The starting design is an antibody Fv set against the strands of the chaperone NapD from Pseudomonadota. All structures and binding effects here are computed, not measured, and may be mistaken.

Target sequence: MNLCSMVLNARPAQAAAVRTRLEAIEGVEVHAVSDTGRLVLTLEHPDRTYYAETMMQMHNVAGVLSAALIYEFHDEQEVTQKEVSQ

Starting design, numbered sequentially along each chain: VH: QVQLQESGPGLVKPSETLSLTCTVSGGSVSDRRYQWGWIRQPPGKGLEWIGSIQSSGLTQYNPSLKSRVTISVDTSKNQFSLKMNSMTAADTAVYYCARQIGVSDYGGKPKFMNDFDYWGQGTLVTVSS VL: QSALTQPPSVSGAPGQRVAISCTGSSANIGAGLSVHWYQQLPRTAPKLLIYGNDQRPSGVPDRFSGSQSGTSASLVITGLQPEDEADYFCQSFDIDNIMVVFGTGTKVTVL

Structure prediction before any mutation:
Amino acid sequence: MNLCSMVLNARPAQAAAVRTRLEAIEGVEVHAVSDTGRLVLTLEHPDRTYYAETMMQMHNVAGVLSAALIYEFHDEQEVTQKEVSQ
Amino acid sequence: QVQLQESGPGLVKPSETLSLTCTVSGGSVSDRRYQWGWIRQPPGKGLEWIGSIQSSGLTQYNPSLKSRVTISVDTSKNQFSLKMNSMTAADTAVYYCARQIGVSDYGGKPKFMNDFDYWGQGTLVTVSS
Amino acid sequence: QSALTQPPSVSGAPGQRVAISCTGSSANIGAGLSVHWYQQLPRTAPKLLIYGNDQRPSGVPDRFSGSQSGTSASLVITGLQPEDEADYFCQSFDIDNIMVVFGTGTKVTVL
């Protein structure tokens, strides 16, 4: 299972629209929004490739000015073991 | 049961660097479910979060302290550490290490939490010439 | 410099009810971030008392309860006992500064 929490920054006037766009993304839940346009969310997904691509694309969601990773959890054993054995 | 223990010098001269280590027992600093935090308390005053680290190296720092703080983890010794440069009398405090729950599973859903469920006993650090 | 505001002290007689307020802002409690509470007995480390606004860890008596509304939270102690004399701190997360924030602390005195 892959999980992170992030803080994203948007203009205050756009924060509601940005929240709607983020919540349309599979695995994303927005937990809080400040009056200054900061949003805290989680991304949780079992597919490692989808999770990684989605995390990298947070910066490109329309209206997002910045994104900071706060917490991450993933099953590292799956990736390292398979790639080393070749 | 997880236990945390701070160690390091109790006296630091002004302008010098504080170096503290927290030893974790009954659990693993490598457990990716947890963050590991440093919090300080000046005598007779409140609590101030200094920063937190995951074993991956992902760190967060209090913005007011960030320029002079480094937190690190040593998985081989099951420890995490605090370095704070340019100490002044205002940095005299009890320093605590603590285990932090960043996100927890609550009713099958992730919840953004950040509570500290286990604390060390604390170590007093005095900055005096 | 971000701190949650608590009254410096509250007092009550044994058996009475005391309440401790924790006032934040739209950047923390008011944004929907959870509030946690810690009890600090004299010369000891803080101990987690309430997490997630209103949840008690195992071993915490049910005379301790928490709640949250708007930009504020409250810790209530009913049936006040002499061993409840301690400092109490609230905690939340500030998303504007991306930091853990603690309250200023409240000393509970049992008369």

Heavy-chain Q35, Q54, L58 and V103 gather around target Y71, while heavy-chain R32 and R33 lie against target F73. Heavy-chain P110 and F112 cover a strand surface that includes target L3, S5, V40 and T42. Light-chain L33 rests on target A32, light-chain I95 spans target A32 to S34, R38 and V40, and light-chain S26 and D96 hydrogen-bond to the target loop at D35 and T36.

## Variant 1

For heavy-chain Q35->N + K109->L, predicted binding to the target is lower. The shorter asparagine only grazes target Y71, and the leucine gives up a faint contact with target E29. The salt bridge from heavy-chain R32 to target E76 also goes. Poorer cover of the tyrosine may contribute, but neither change is isolated. The start remains the working design.

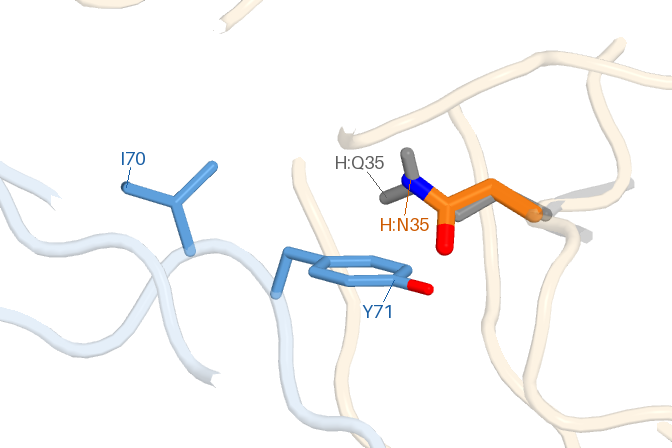
Heavy-chain Q35->N beside target I70 and Y71, with the old side chain gray, the new one orange and target residues blue. Only one of the repeated predictions is pictured each time, with dashes for its possible hydrogen bonds; the text counts only contacts that most of the models share.

## Variant 2

As far as binding goes, heavy-chain S56->Y + light-chain L33->G is predicted to be strongly detrimental. The tyrosine loses the serine's hydrogen bond to target E72, and glycine has no side chain to lay against target A32. Either loss could matter, and both changes are dropped.

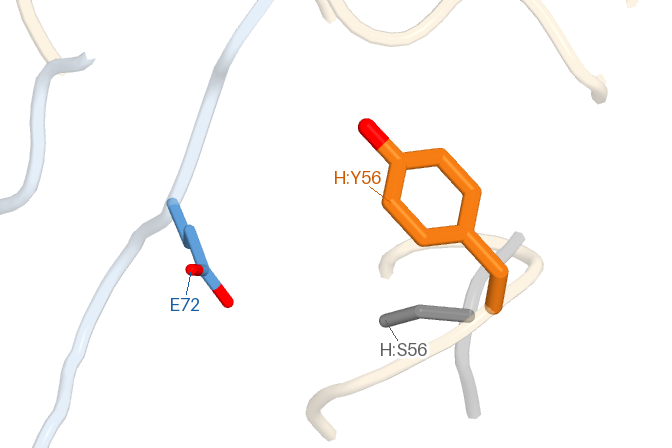
Heavy-chain S56->Y near target E72, with the old binder laid onto the new pose.

## Variant 3

Modeling suggests that, upon heavy-chain G102->Y, the binder loses affinity. The tyrosine reaches target I70 and Y71, where glycine makes no lasting contact. However, heavy-chain R32 loses its salt bridge to target E76, heavy-chain R33 its backbone hydrogen bond to target Y71, and heavy-chain F112 its contact with target S5. The added bulk probably displaces its neighbors, so glycine stays.

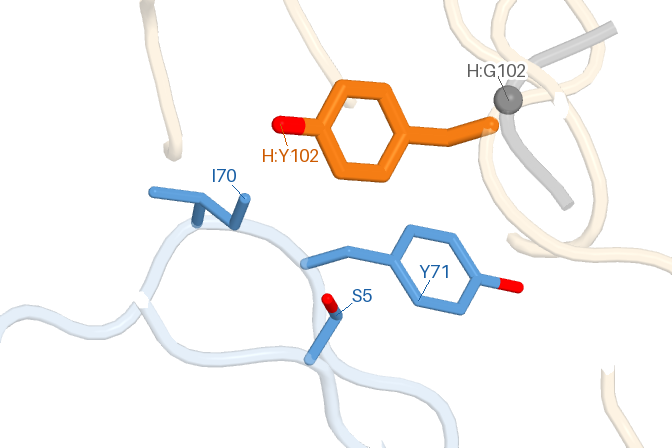
Heavy-chain G102->Y with target S5, I70 and Y71.

## Variant 4

Should the binder carry heavy-chain V103->W + light-chain L33->K, its affinity is expected to fall sharply. The valine fits among target L3, T42 and Y71, and the leucine covers target A32. A large ring or a charge may suit these sites poorly, but the variant has no reliable pose to inspect. Neither change is kept.

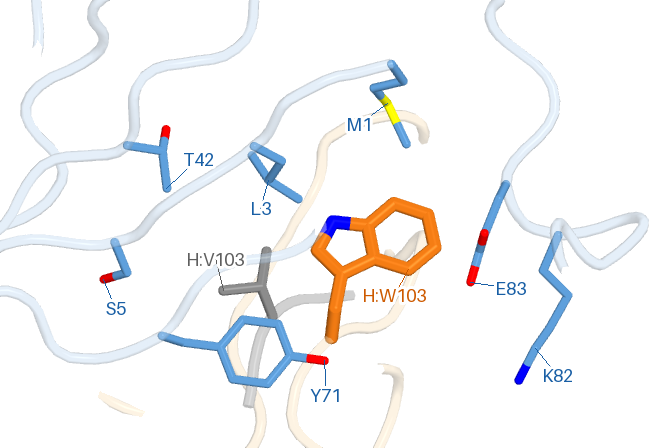
Heavy-chain V103->W with target residues including L3, S5, T42 and Y71.

## Variant 5

With heavy-chain S104->G, the modeled complex seems more tightly bound. Neither residue holds a steady contact with the target, and the salt bridge from heavy-chain R32 to target E76 disappears, so the contacts do not explain the gain. Glycine may let CDR-H3 bend more comfortably. This becomes the working design.

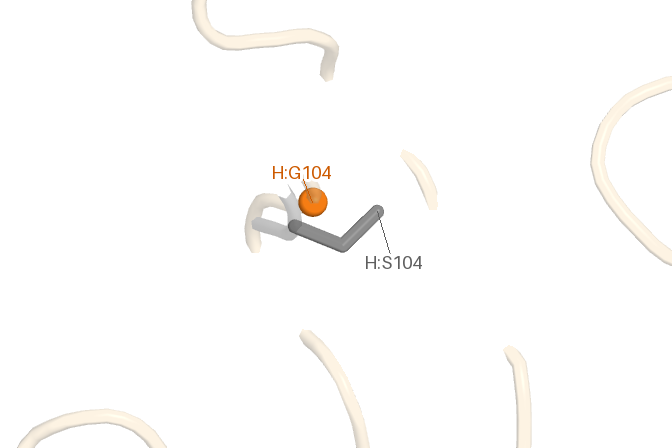
Heavy-chain S104->G, with no target residue close enough to draw.

## Variant 6

For heavy-chain L58->F + light-chain D96->R, computed binding is much lower. The phenylalanine keeps the leucine's contact with target L69 but loses target Y71. The arginine gains a salt bridge to target D35 and keeps the backbone bond to target R38, yet forfeits the aspartate's hydrogen bonds to target S34 and T36. A short carboxylate plausibly suits those hydroxyls better, though either change could be responsible. The pair is set aside.

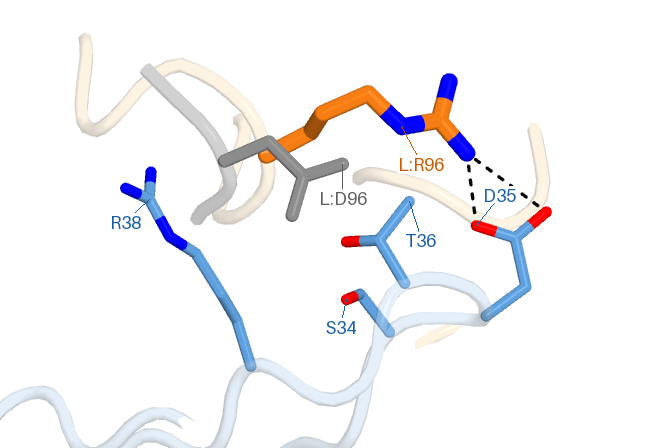
Light-chain D96->R with target S34, D35, T36 and R38.

## Variant 7

In terms of predicted binding, heavy-chain R32->G + D115->Y is beneficial. The glycine retains the backbone hydrogen bond that the arginine makes to target Y71 in the working design, while losing contact with target F73. Heavy-chain position 115 has no stable target contact before or after. No new contact accounts for the gain, and both changes join the working design.

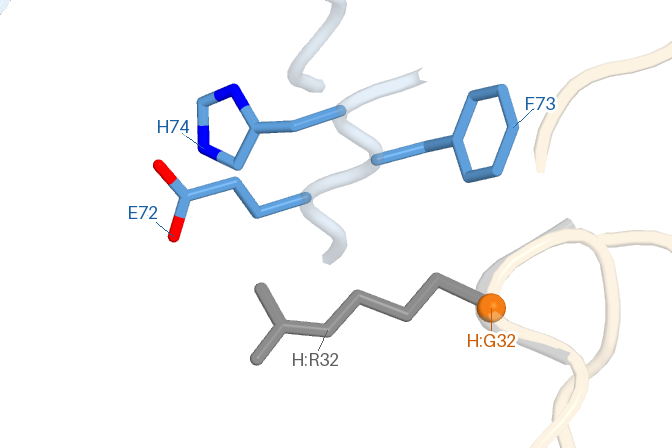
Heavy-chain R32->G with target E72, F73 and H74.

## Variant 8

Modeling suggests that, upon heavy-chain Q60->N, the binder retains about the same affinity. Packing against target I70 gives way to a hydrogen bond with that residue's backbone, apparently an even trade. The working design keeps glutamine.

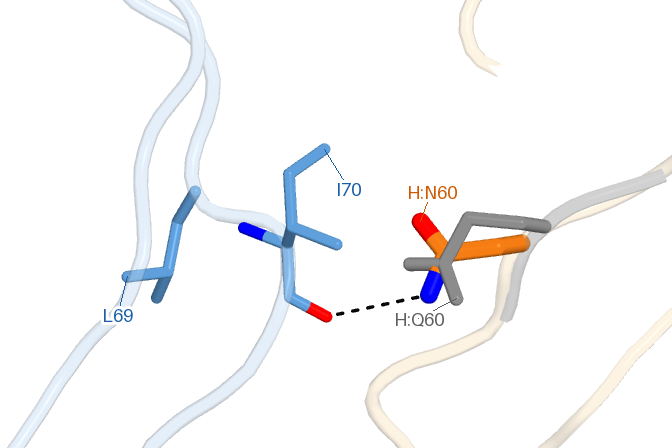
Heavy-chain Q60->N with target L69 and I70.

## Variant 9

Should the binder carry heavy-chain Q35->A + light-chain L33->Y, its predicted affinity will fall steeply. The alanine still meets target Y71, and the tyrosine adds target V40 to the leucine's contact with target A32. Other contacts shift: light-chain I95 leaves target A32, heavy-chain F112 leaves target H31, and the backbone bond of heavy-chain G32 moves from target Y71 to H74. The larger ring may crowd the interface, but its effect is not isolated. Both changes are dropped.

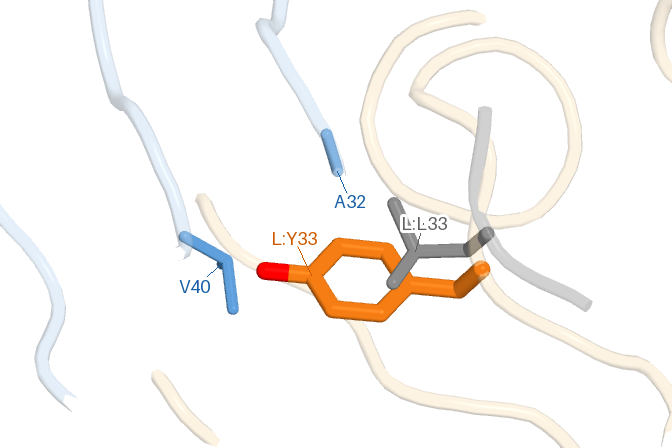
Light-chain L33->Y with target A32 and V40.

## Variant 10

With heavy-chain Q60->N + D105->H, the computed complex seems more tightly bound. The asparagine only brushes target L69 and I70. The histidine rests against target E44 and hydrogen-bonds to it, where the aspartate has no steady contact, and heavy-chain P110 settles onto target T42. Since Q60->N alone is neutral, the histidine probably supplies the gain, replacing a like charge near the glutamate with a hydrogen-bond donor. Both enter the working design.

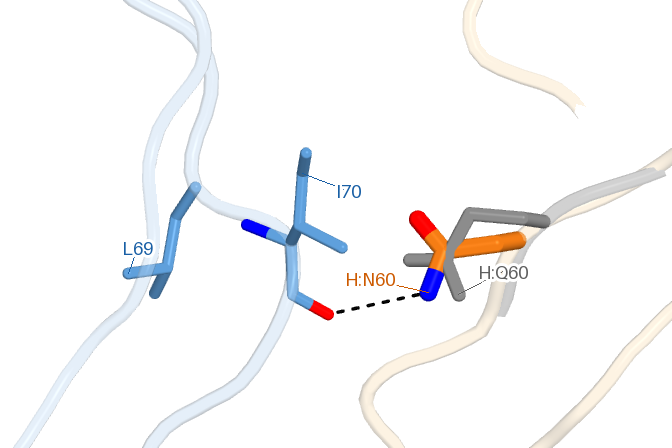
Heavy-chain Q60->N beside target L69 and I70.

## Variant 11

For heavy-chain G32->R + Q35->L, predicted binding is lower. The leucine keeps contact with target Y71, but the restored arginine merely skims target Y71 to F73, without the glycine's backbone hydrogen bond. Light-chain S26 also stops packing against target D35. The cost cannot be divided between the changes, and neither is kept.

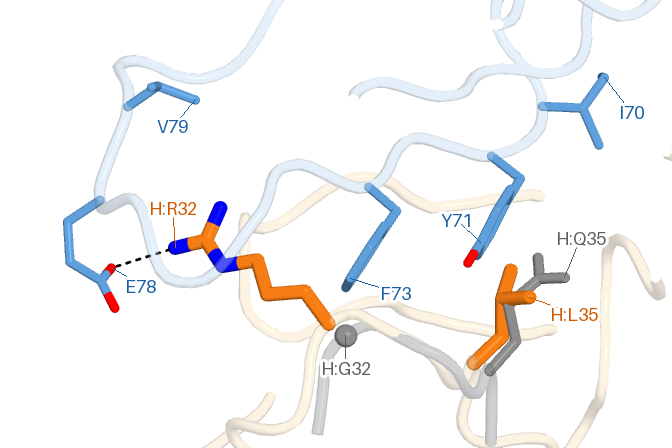
Heavy-chain G32->R + Q35->L with target residues including I70, Y71 and F73.

## Variant 12

As far as modeled binding goes, heavy-chain Q35->F is roughly neutral. Like glutamine, the ring lies against target Y71, while heavy-chain G32 loses its backbone bond to that residue. Aromatic packing may offset the loss. The working design is unchanged.

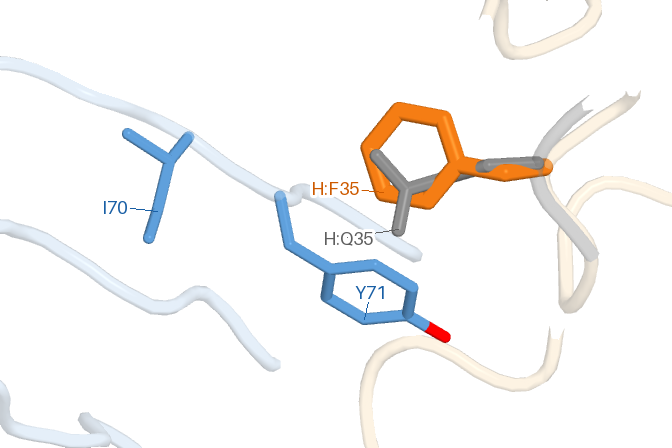
Heavy-chain Q35->F with target I70 and Y71.

## Variant 13

Modeling suggests that, upon heavy-chain Q54->H + N60->K, the binder loses a great deal of affinity. The histidine preserves the glutamine's contact with target Y71 and its hydrogen bond to the target E72 backbone. The lysine engages more than the asparagine does, meeting target I70 and bonding to the target L69 backbone. These contacts leave the loss unexplained, and the pair is dropped.

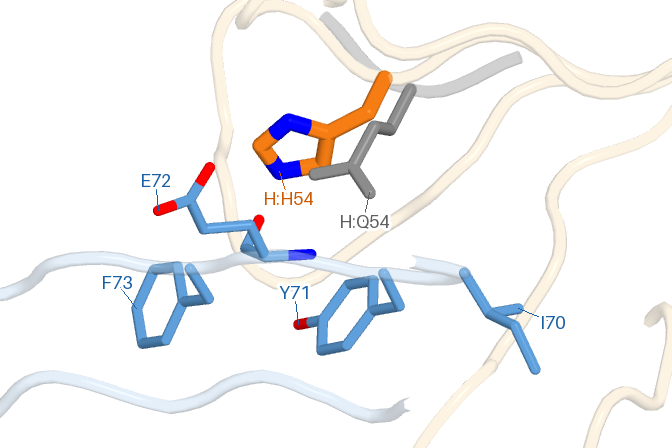
Heavy-chain Q54->H with target I70, Y71, E72 and F73.

## Variant 14

Should the binder carry heavy-chain Y34->H + light-chain I98->W, its affinity is expected to fall. The histidine loses a glancing contact with target Y71, while the tryptophan extends from target V7 onto V40 and I70. Heavy-chain P110 gains contacts, but heavy-chain Q35 comes off target Y71, heavy-chain L58 comes off target L69, and the hydrogen bond of heavy-chain Q54 shifts from target E72 to I70. The rearrangement may cost more than the new packing returns. Neither change is kept.

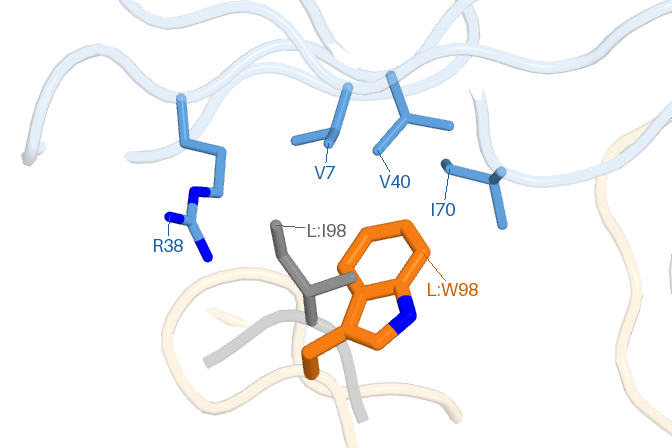
Light-chain I98->W with target V7, R38, V40 and I70.

## Variant 15

With heavy-chain R33->M + light-chain L33->Y, the predicted complex seems far more loosely bound. In the working design, the arginine lies on target F73 and the leucine on target A32. The variant's placement is too uncertain to show what replaces those contacts, and the working design stands.

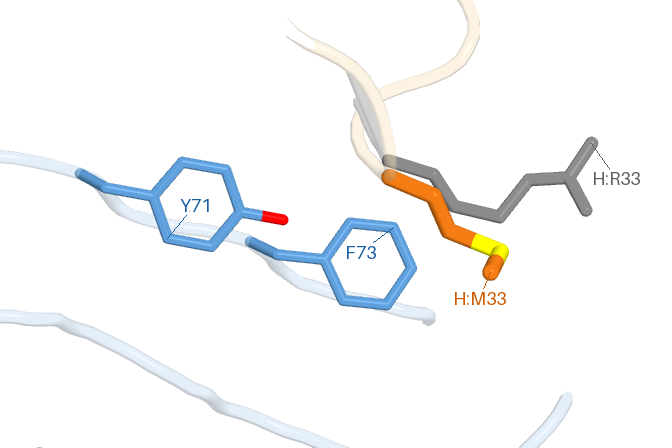
Heavy-chain R33->M with target Y71 and F73.

## The resulting design

The best design is variant 10, carrying heavy-chain R32->G + Q60->N + S104->G + D105->H + D115->Y. It is predicted to bind far better than the start, with a confidently modeled interface.

Final design: VH: QVQLQESGPGLVKPSETLSLTCTVSGGSVSDGRYQWGWIRQPPGKGLEWIGSIQSSGLTNYNPSLKSRVTISVDTSKNQFSLKMNSMTAADTAVYYCARQIGVGHYGGKPKFMNYFDYWGQGTLVTVSS VL: QSALTQPPSVSGAPGQRVAISCTGSSANIGAGLSVHWYQQLPRTAPKLLIYGNDQRPSGVPDRFSGSQSGTSASLVITGLQPEDEADYFCQSFDIDNIMVVFGTGTKVTVL

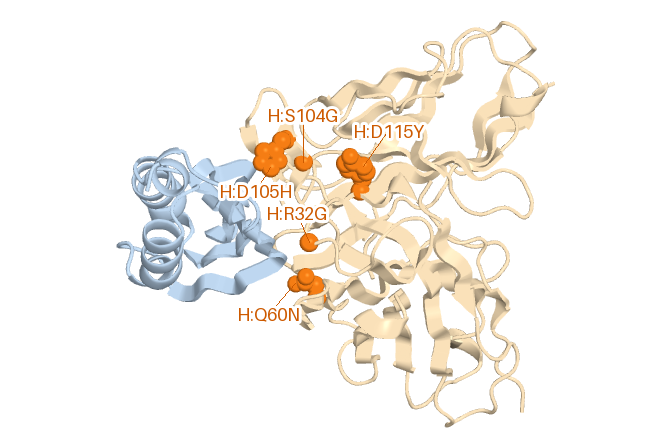
The whole final complex, with the target pale blue, the binder pale orange and side chains that differ from the start as orange spheres.

The predictions favor a binder that surrounds target Y71 with heavy-chain Q35, Q54, L58 and V103, with phenylalanine also tolerated at 35. Nonpolar heavy-chain P110 and F112 and light-chain L33, I95 and I98 cover the neighboring strands, while short polar light-chain S26 and D96 hold target S34 to T36. The models also favor glycine at heavy-chain 104, histidine at heavy-chain 105 facing target E44, and heavy-chain G32 and Y115 as a pair. A salt bridge to target E76 appears dispensable.

The predictions disfavor tyrosine in place of heavy-chain G102 and, more broadly, bulk that adds contacts while displacing existing ones. Every variant replacing light-chain L33 fares much worse, though always alongside another change, so leucine is the safest choice over target A32.